User: The target is the OB-fold domain-containing protein from Rhodococcus sp. CX.

Target sequence: MPGRIPVVDYLVLADPPYLQAHTCVGCNALFFDRRNACAHCGAREFTSKALANSGRVRAYTQVHRAAPSVPVPYISVIVDLDGGGVVKANLLDTDLDDITSGLVVRLTTFVAGVDDDGTEAIAFGYVPVKEQQ

Starting antibody Fv, with heavy (H:) and light (L:) chains each numbered sequentially: VH: EVQLQESGPSLVKPSQTLSLTCSVTGDSYNLGRWSWIRKFPGNKLEYMGYIGRDDYTKYHPSLKSRISITRDTSKNQHYLQLSSVTTEDTATYYCANTKYGYWGEGTLVTVSA VL: DIVLTQSPATLSVTPGDSVSLSCRASQSVRNYLHWYQQKSHESPRLLIKYATTLESGIPSRFSGSGSGTDFTLSINSVETEDFGMYFCQQSTKSPSTFGGGTKLEIK

Backbone model:
Amino acid sequence: MPGRIPVVDYLVLADPPYLQAHTCVGCNALFFDRRNACAHCGAREFTSKALANSGRVRAYTQVHRAAPSVPVPYISVIVDLDGGGVVKANLLDTDLDDITSGLVVRLTTFVAGVDDDGTEAIAFGYVPVKEQQ
Amino acid sequence: EVQLQESGPSLVKPSQTLSLTCSVTGDSYNLGRWSWIRKFPGNKLEYMGYIGRDDYTKYHPSLKSRISITRDTSKNQHYLQLSSVTTEDTATYYCANTKYGYWGEGTLVTVSA
Amino acid sequence: DIVLTQSPATLSVTPGDSVSLSCRASQSVRNYLHWYQQKSHESPRLLIKYATTLESGIPSRFSGSGSGTDFTLSINSVETEDFGMYFCQQSTKSPSTFGGGTKLEIK
């Protein structure tokens, strides 16, 4: 496998990959970046939390305009993660008509770019999962 | 470079199950969705359905009772099963990732007594 | 199902002519409309994705336009290698559907 680095530092490239957040001790708010104090309640202590890889689509939109290097169109979703957390990300490998509010999804990764030495930049998104009947 | 190859029998009897294999070679890391498409005599194309990364499937409504698309990620293969075939299922069958424009060479399957 | 109606069914031209092929959808497909070329005994070849975006490796004489329900594939100065079938495909609503095709043939 070529060398791989995450596009964002909160994407942990484990097997399976997952998102790691910082949880405010005072109010349980979740943050992906390091903070000196909680933006919600002002507490200064945080713990690490691995977020669930599964969740449900809260909202979605089709994006037709982006930075010149970003392929369009793509589908952007807001995902309510099982066990807590809300993430905005791309929905991959899905037709617009397959999306409904409450659609069950799971974290996936993809190569977003390759640098000159062959190192792959890995981004994350979500894909639908097979529903129980 | 990604390459797709269909394989399976070219002749199937009515009422039997048509079974085809799609073998994928090359770097398919970003290719999470695999489709089966068929072309009937007369140049009509039908999108039969697809399977996604977490085995999510979507099938053409007219085929839903007869079709199954599955995969084996360890072999990098995807499978089509179409049960209870009739002569109307005679077509050239393609596996594809249509988002990225990858198509197999196609395989003609004739359903005949 | 979204019906895609292609016209004309057959287009007879001389190499060097410029042509336009039409695809009309029974309801809006936004820009989720794609164009394929298929020559005899070959697999479909993606030409244009999302109505207007030229696929890598496709000659610049091909272009696409339109949105919603009315779409056009244009070929500027047809070459002998361009003869064959052309299909449009929508990918906005399941099931995905194809047009009936336009045959581009030599006059």

Model: All structures and binding changes here are predictions from a computational model, not measurements.

User: What does the first round, H:Y29F/L:S94R, do?

Model: It ranks far lower than the start, with no reliable binding pose. H:Tyr29 hydrogen-bonds to the target's Thr109 and lies against Phe110 and Val111, while L:Ser94 hydrogen-bonds to target Asp98. Phenylalanine lacks the hydroxyl and arginine is much bulkier than serine, so either replacement could be responsible.

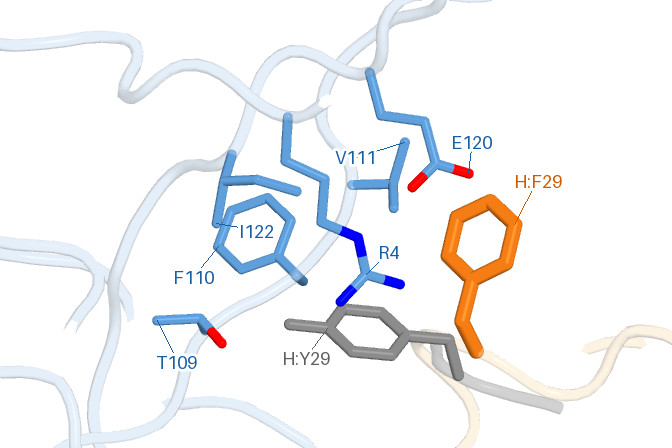
H:Y29F overlaid on the earlier pose near Thr109, Phe110 and Val111, with the old side chain gray, the new one orange and target residues blue. Here and below, any dashes link polar atoms that lie close in one sampled model; the text goes by what most predictions agree on, which may be fewer bonds.

User: And H:R53N/H:K58D?

Model: This pair is predicted to be severely damaging, and the model cannot place the antibody confidently. H:Arg53 forms a salt bridge with target Asp93 and reaches Thr108, Thr109 and Val127. Asparagine has neither its charge nor its length. H:Lys58 only grazes target Asp98, but aspartate there might add repulsion.

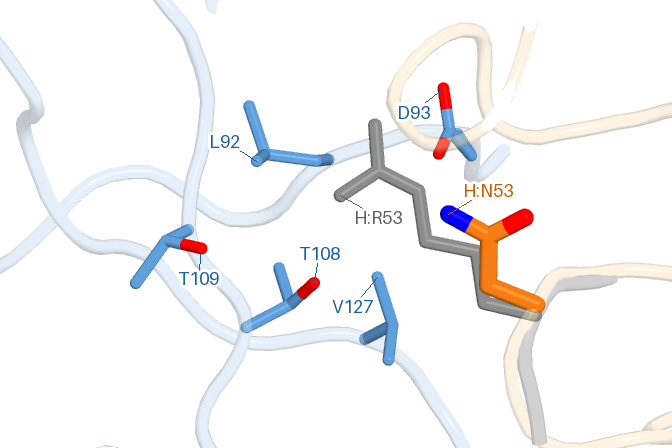
H:R53N overlaid on the earlier pose near target Asp93, Thr108 and Val127.

User: What about H:Y29R/L:S91Q?

Model: It ranks higher and becomes the working design. In the first heavy-chain loop, H:Arg29 trades the tyrosine's contacts for a salt bridge with target Glu120, and H:Arg53 gains packing against Asp93. L:Gln91, like the serine, only brushes target Asp95. The new charge pair may help, though the replacements cannot be credited separately.

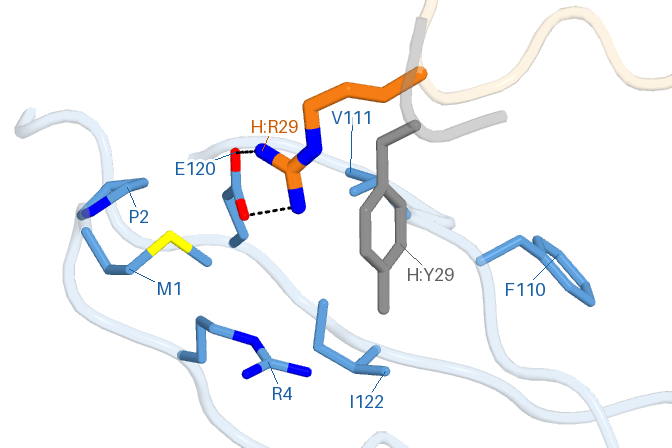
H:Y29R with target Phe110, Val111 and Glu120.

User: How does H:G52S/L:N31S compare?

Model: It is predicted to be tolerated, with no real gain, so the working design stays. H:Ser52 rests against target Asp93, which glycine hardly reached, and L:Gln91 gains a hydrogen bond to Asp95. However, L:Ser31 loses faint contacts with target His64 and Pro73, and H:Tyr50, H:Arg53 and H:Asp54 each give up some contact. These shifts may cancel out.

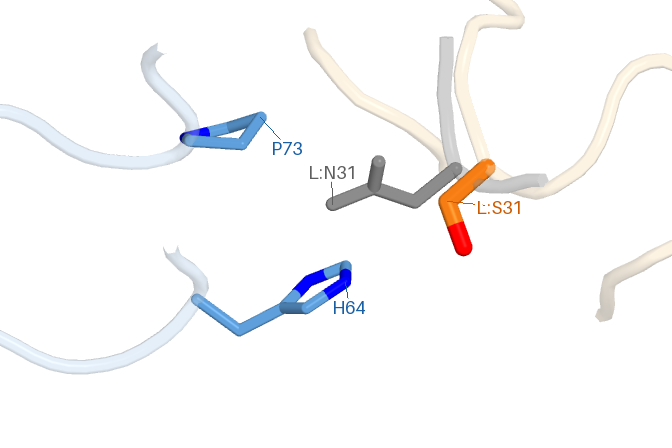
L:N31S near target His64 and Pro73.

User: Next is L:Y32R/L:K93Q.

Model: The variant is far less likely to bind, by the model, and has no dependable pose. L:Tyr32 sits against target Pro73 and Leu96, a nonpolar surface that may suit arginine poorly. Glutamine also removes the positive charge of L:Lys93 beside target Asp97.

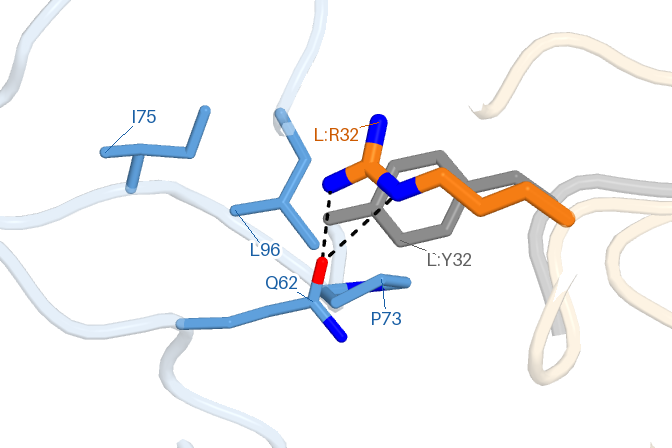
L:Y32R with target Gln62, Pro73 and Leu96.

User: What happens with H:Y56F/L:Q91K?

Model: It is predicted to destabilize the complex greatly, leaving the pose uncertain. H:Tyr56 lies on target Pro128 and Val129, and phenylalanine keeps the ring, while L:Gln91 scarcely meets target Asp95. These contacts do not explain so large a drop.

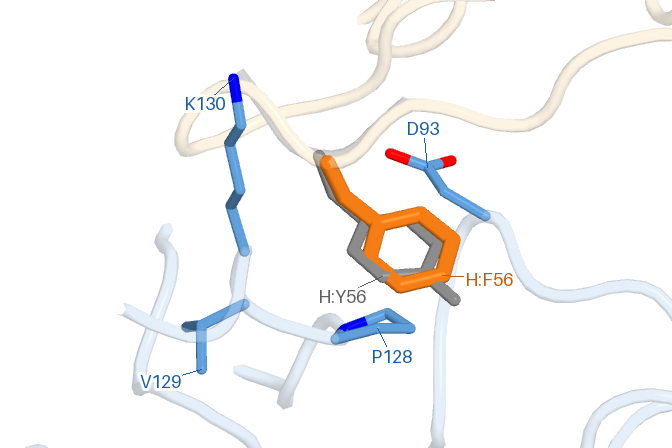
H:Y56F with target Pro128 and Val129.

User: And H:G32M/L:S94K?

Model: It ranks lower, despite new contacts. H:Met32 reaches target Leu92, Asp93, Thr108 and Phe110, where glycine only skimmed Asp93. L:Lys94 replaces serine's hydrogen bonds to target Asp95 and Asp98 with salt bridges to Asp97 and Asp98. Meanwhile, H:Tyr50 and H:Arg53 lose hydrogen bonds to Asp93, although others form nearby. The added bulk may disturb an already close fit.

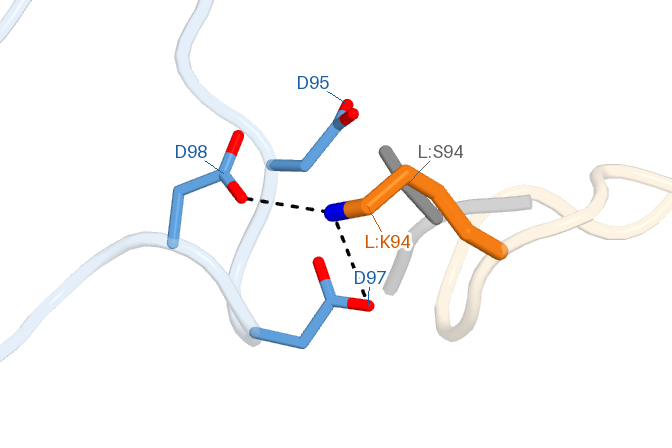
L:S94K among target Asp95, Asp97 and Asp98.

User: What does H:G32E/H:R33Y do?

Model: The predicted damage is severe, and no convincing pose emerges. H:Arg33 lies against target Asp93 and forms a salt bridge with Asp95. Tyrosine removes that charge while glutamate adds a negative one near Asp93, probably a poor match for this acidic loop.

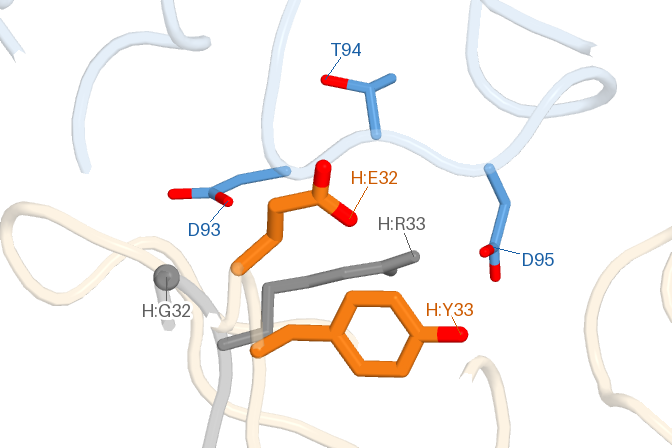
H:G32E/H:R33Y beside target Asp93, Thr94 and Asp95.

User: How about H:R29T/L:Y50R?

Model: This one is less likely to bind, by the model. H:Thr29 touches target Val111 but loses the Glu120 salt bridge, and H:Asp54 loses packing against Arg106. L:Arg50 still meets target Pro73, though perhaps less favorably than tyrosine, since aromatic rings pair well with proline.

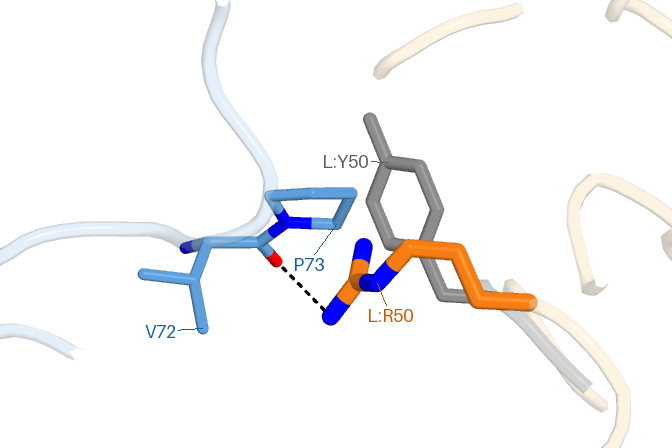
L:Y50R beside target Val72 and Pro73.

User: And H:D54N/L:Y32W?

Model: It is predicted to destabilize the complex. H:Asn54 stays against target Arg106 but, being neutral, loses the salt bridge. L:Trp32 adds target Gln62 and Ile75 to the tyrosine's Pro73 and Leu96 contacts. At target Asp98, H:Lys58 gains a salt bridge and L:Ser94 loses a backbone hydrogen bond. The missing charge is a plausible cause, but so is the larger ring.

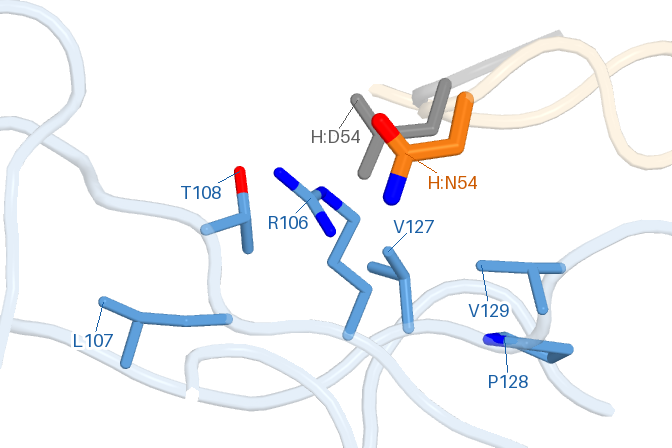
H:D54N with target Arg106, Val127 and Val129.

User: What about H:Y56D/L:S94N?

Model: It ranks far lower, without a trustworthy pose. Aspartate puts a small, charged group where H:Tyr56 covers the nonpolar target residues Pro128 and Val129. Asparagine can form hydrogen bonds, but may not reproduce those of L:Ser94 with target Asp95 and Asp98.

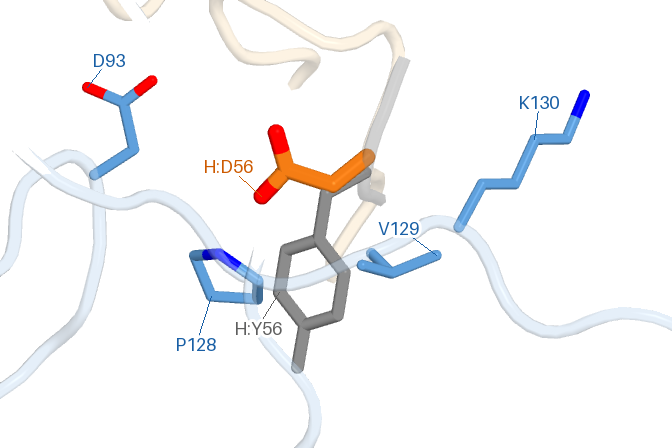
H:Y56D overlaid on the earlier pose near target Pro128 and Val129.

User: Next is H:Y50L/H:R53Q.

Model: The pair is predicted to be highly damaging, and the pose is unresolved. Both original residues hold target Asp93, H:Tyr50 by a hydrogen bond to its backbone and H:Arg53 by a salt bridge and a backbone hydrogen bond. Leucine lacks the hydroxyl and glutamine the charge, which probably loosens that grip.

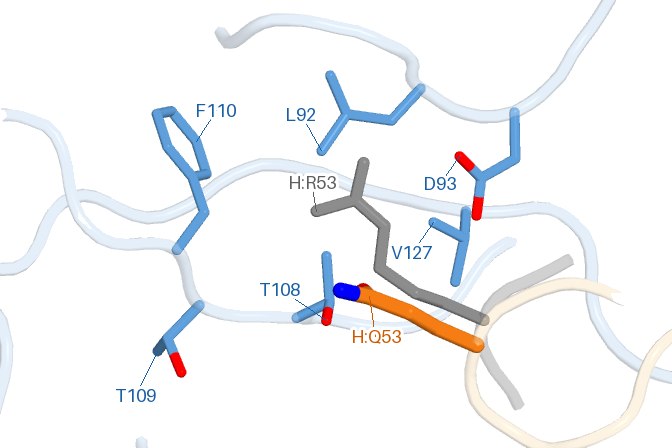
H:R53Q overlaid on the earlier pose near target Leu92, Asp93 and Val127.

User: How does H:R53T/L:R30T fare?

Model: It ranks lower. H:Thr53 keeps target Val127 but loses Leu92 and Asp93, and L:Thr30 gives up arginine's packing on target Leu96 and salt bridge with Asp97. H:Tyr50 shifts from Asp93 to Asp95 and H:Arg33 gains a hydrogen bond, while H:Asn30 and H:Asp54 lose packing. Removing two positive charges from this acidic surface probably outweighs the gains.

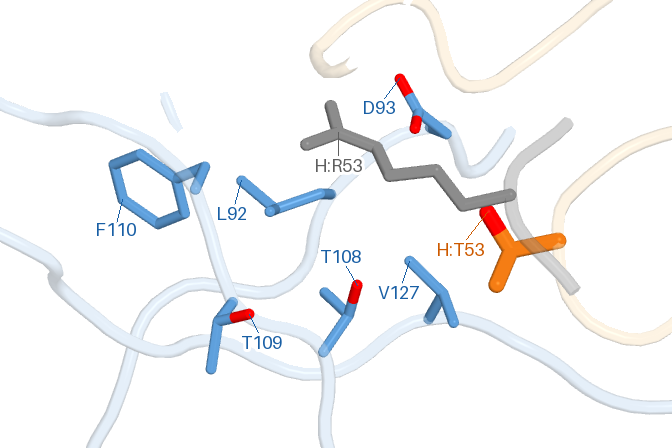
H:R53T with target Leu92, Asp93 and Val127.

User: And H:Y56E/L:Y32V?

Model: By the model, it is much less likely to bind, with no settled pose. Glutamate brings charge to target Pro128 and Val129, and valine may be too short to cover Pro73 and Leu96. Every pair that replaces H:Tyr56 has ranked far lower, which suggests this tyrosine matters, though it never changes alone.

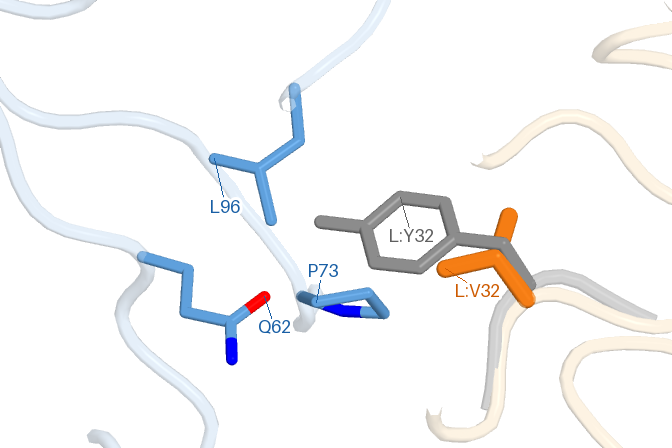
L:Y32V overlaid on the earlier pose near target Gln62, Pro73 and Leu96.

User: What does H:D54E/L:T92I do?

Model: It is predicted to be advantageous and becomes the working design. In the second heavy-chain loop, the longer H:Glu54 keeps the salt bridge to target Arg106 and adds packing and a hydrogen bond with Thr108. In the third light-chain loop, L:Ile92 keeps the backbone hydrogen bonds to target Leu96 and Asp97 and now packs against both. Threonine's own hydrogen bond to Asp97 goes, as does the L:Arg30 salt bridge. Either replacement, or both, may improve the fit.

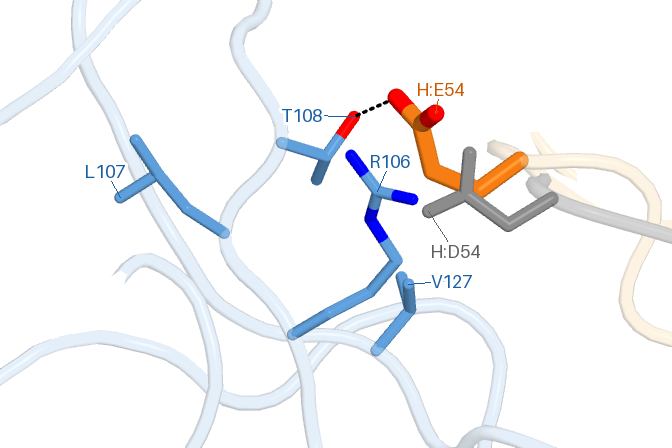
H:D54E with target Arg106, Thr108 and Val127.

User: What about L:Y32L/L:I92V?

Model: It ranks about level, so the working design is kept. L:Leu32 still touches target Leu96 but loses the tyrosine's hydrogen bond and packing with Gln62. L:Val92 retains the backbone hydrogen bonds without packing on Leu96, and L:Arg30 regains its Asp97 salt bridge. An aromatic ring at light position 32 therefore seems dispensable in this setting.

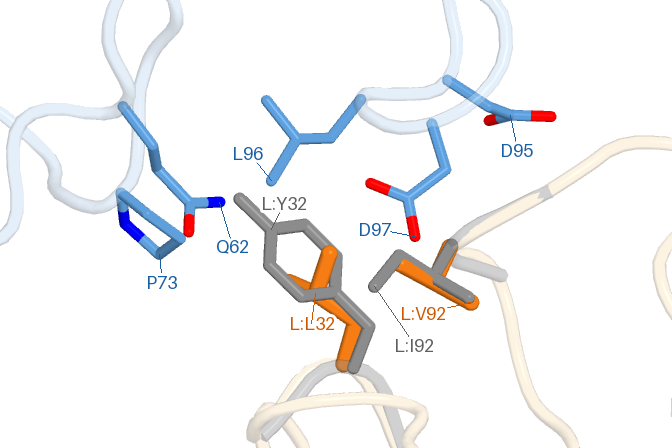
L:Y32L/L:I92V with target Gln62, Leu96 and Asp97.

User: And H:R29Y/L:Q91S?

Model: This is predicted to be tolerated, ranking about the same, and is not carried forward. H:Tyr29 exchanges the salt bridge with target Glu120 for packing on Val111, and L:Ser91 remains marginal at Asp95. This undoes the third round, so that earlier advantage apparently depends on the rest of the design. The contacts do not show why.

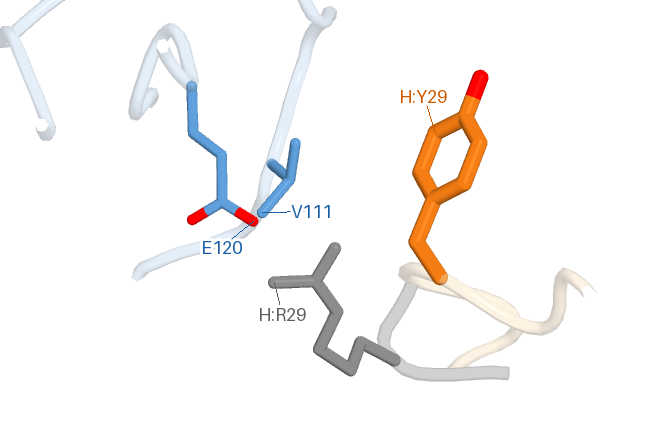
H:R29Y with target Val111 and Glu120.

User: Which design is best overall?

Model: The one carrying H:Y29R/H:D54E/L:S91Q/L:T92I. It ranks far higher than the start and has a confidently predicted interface.

Final sequence: VH: EVQLQESGPSLVKPSQTLSLTCSVTGDSRNLGRWSWIRKFPGNKLEYMGYIGREDYTKYHPSLKSRISITRDTSKNQHYLQLSSVTTEDTATYYCANTKYGYWGEGTLVTVSA VL: DIVLTQSPATLSVTPGDSVSLSCRASQSVRNYLHWYQQKSHESPRLLIKYATTLESGIPSRFSGSGSGTDFTLSINSVETEDFGMYFCQQQIKSPSTFGGGTKLEIK

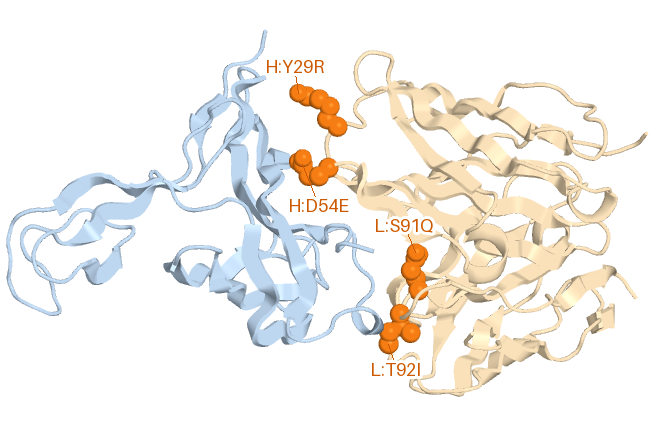
The final complex, target pale blue and binder pale orange, with side chains that differ from the start as orange spheres.

User: What does this target want from a binder?

Model: The predictions favor positive charges and hydrogen-bond donors along the target's acidic stretch: H:Arg53 and H:Tyr50 at Asp93, H:Arg33 at Asp95, L:Lys93 near Asp97, and the small L:Ser94 at Asp95 and Asp98. Target Arg106 favors an acid at heavy position 54, where glutamate also reaches Thr108.

The nonpolar patches appear to suit H:Tyr56 on target Pro128 and Val129, L:Tyr50 on Pro73, and tyrosine or leucine at light position 32 on Leu96. Isoleucine or valine fits at light position 92, whose backbone pairs with the target's. Heavy position 29 accepts arginine or tyrosine, and light position 91 glutamine or serine.

The predictions disfavor removing the arginines that face the acidic stretch, replacing H:Tyr56, or enlarging H:Gly32 or L:Ser94, even when that adds contacts. Since every round changes two residues, these preferences remain inferences from pairs.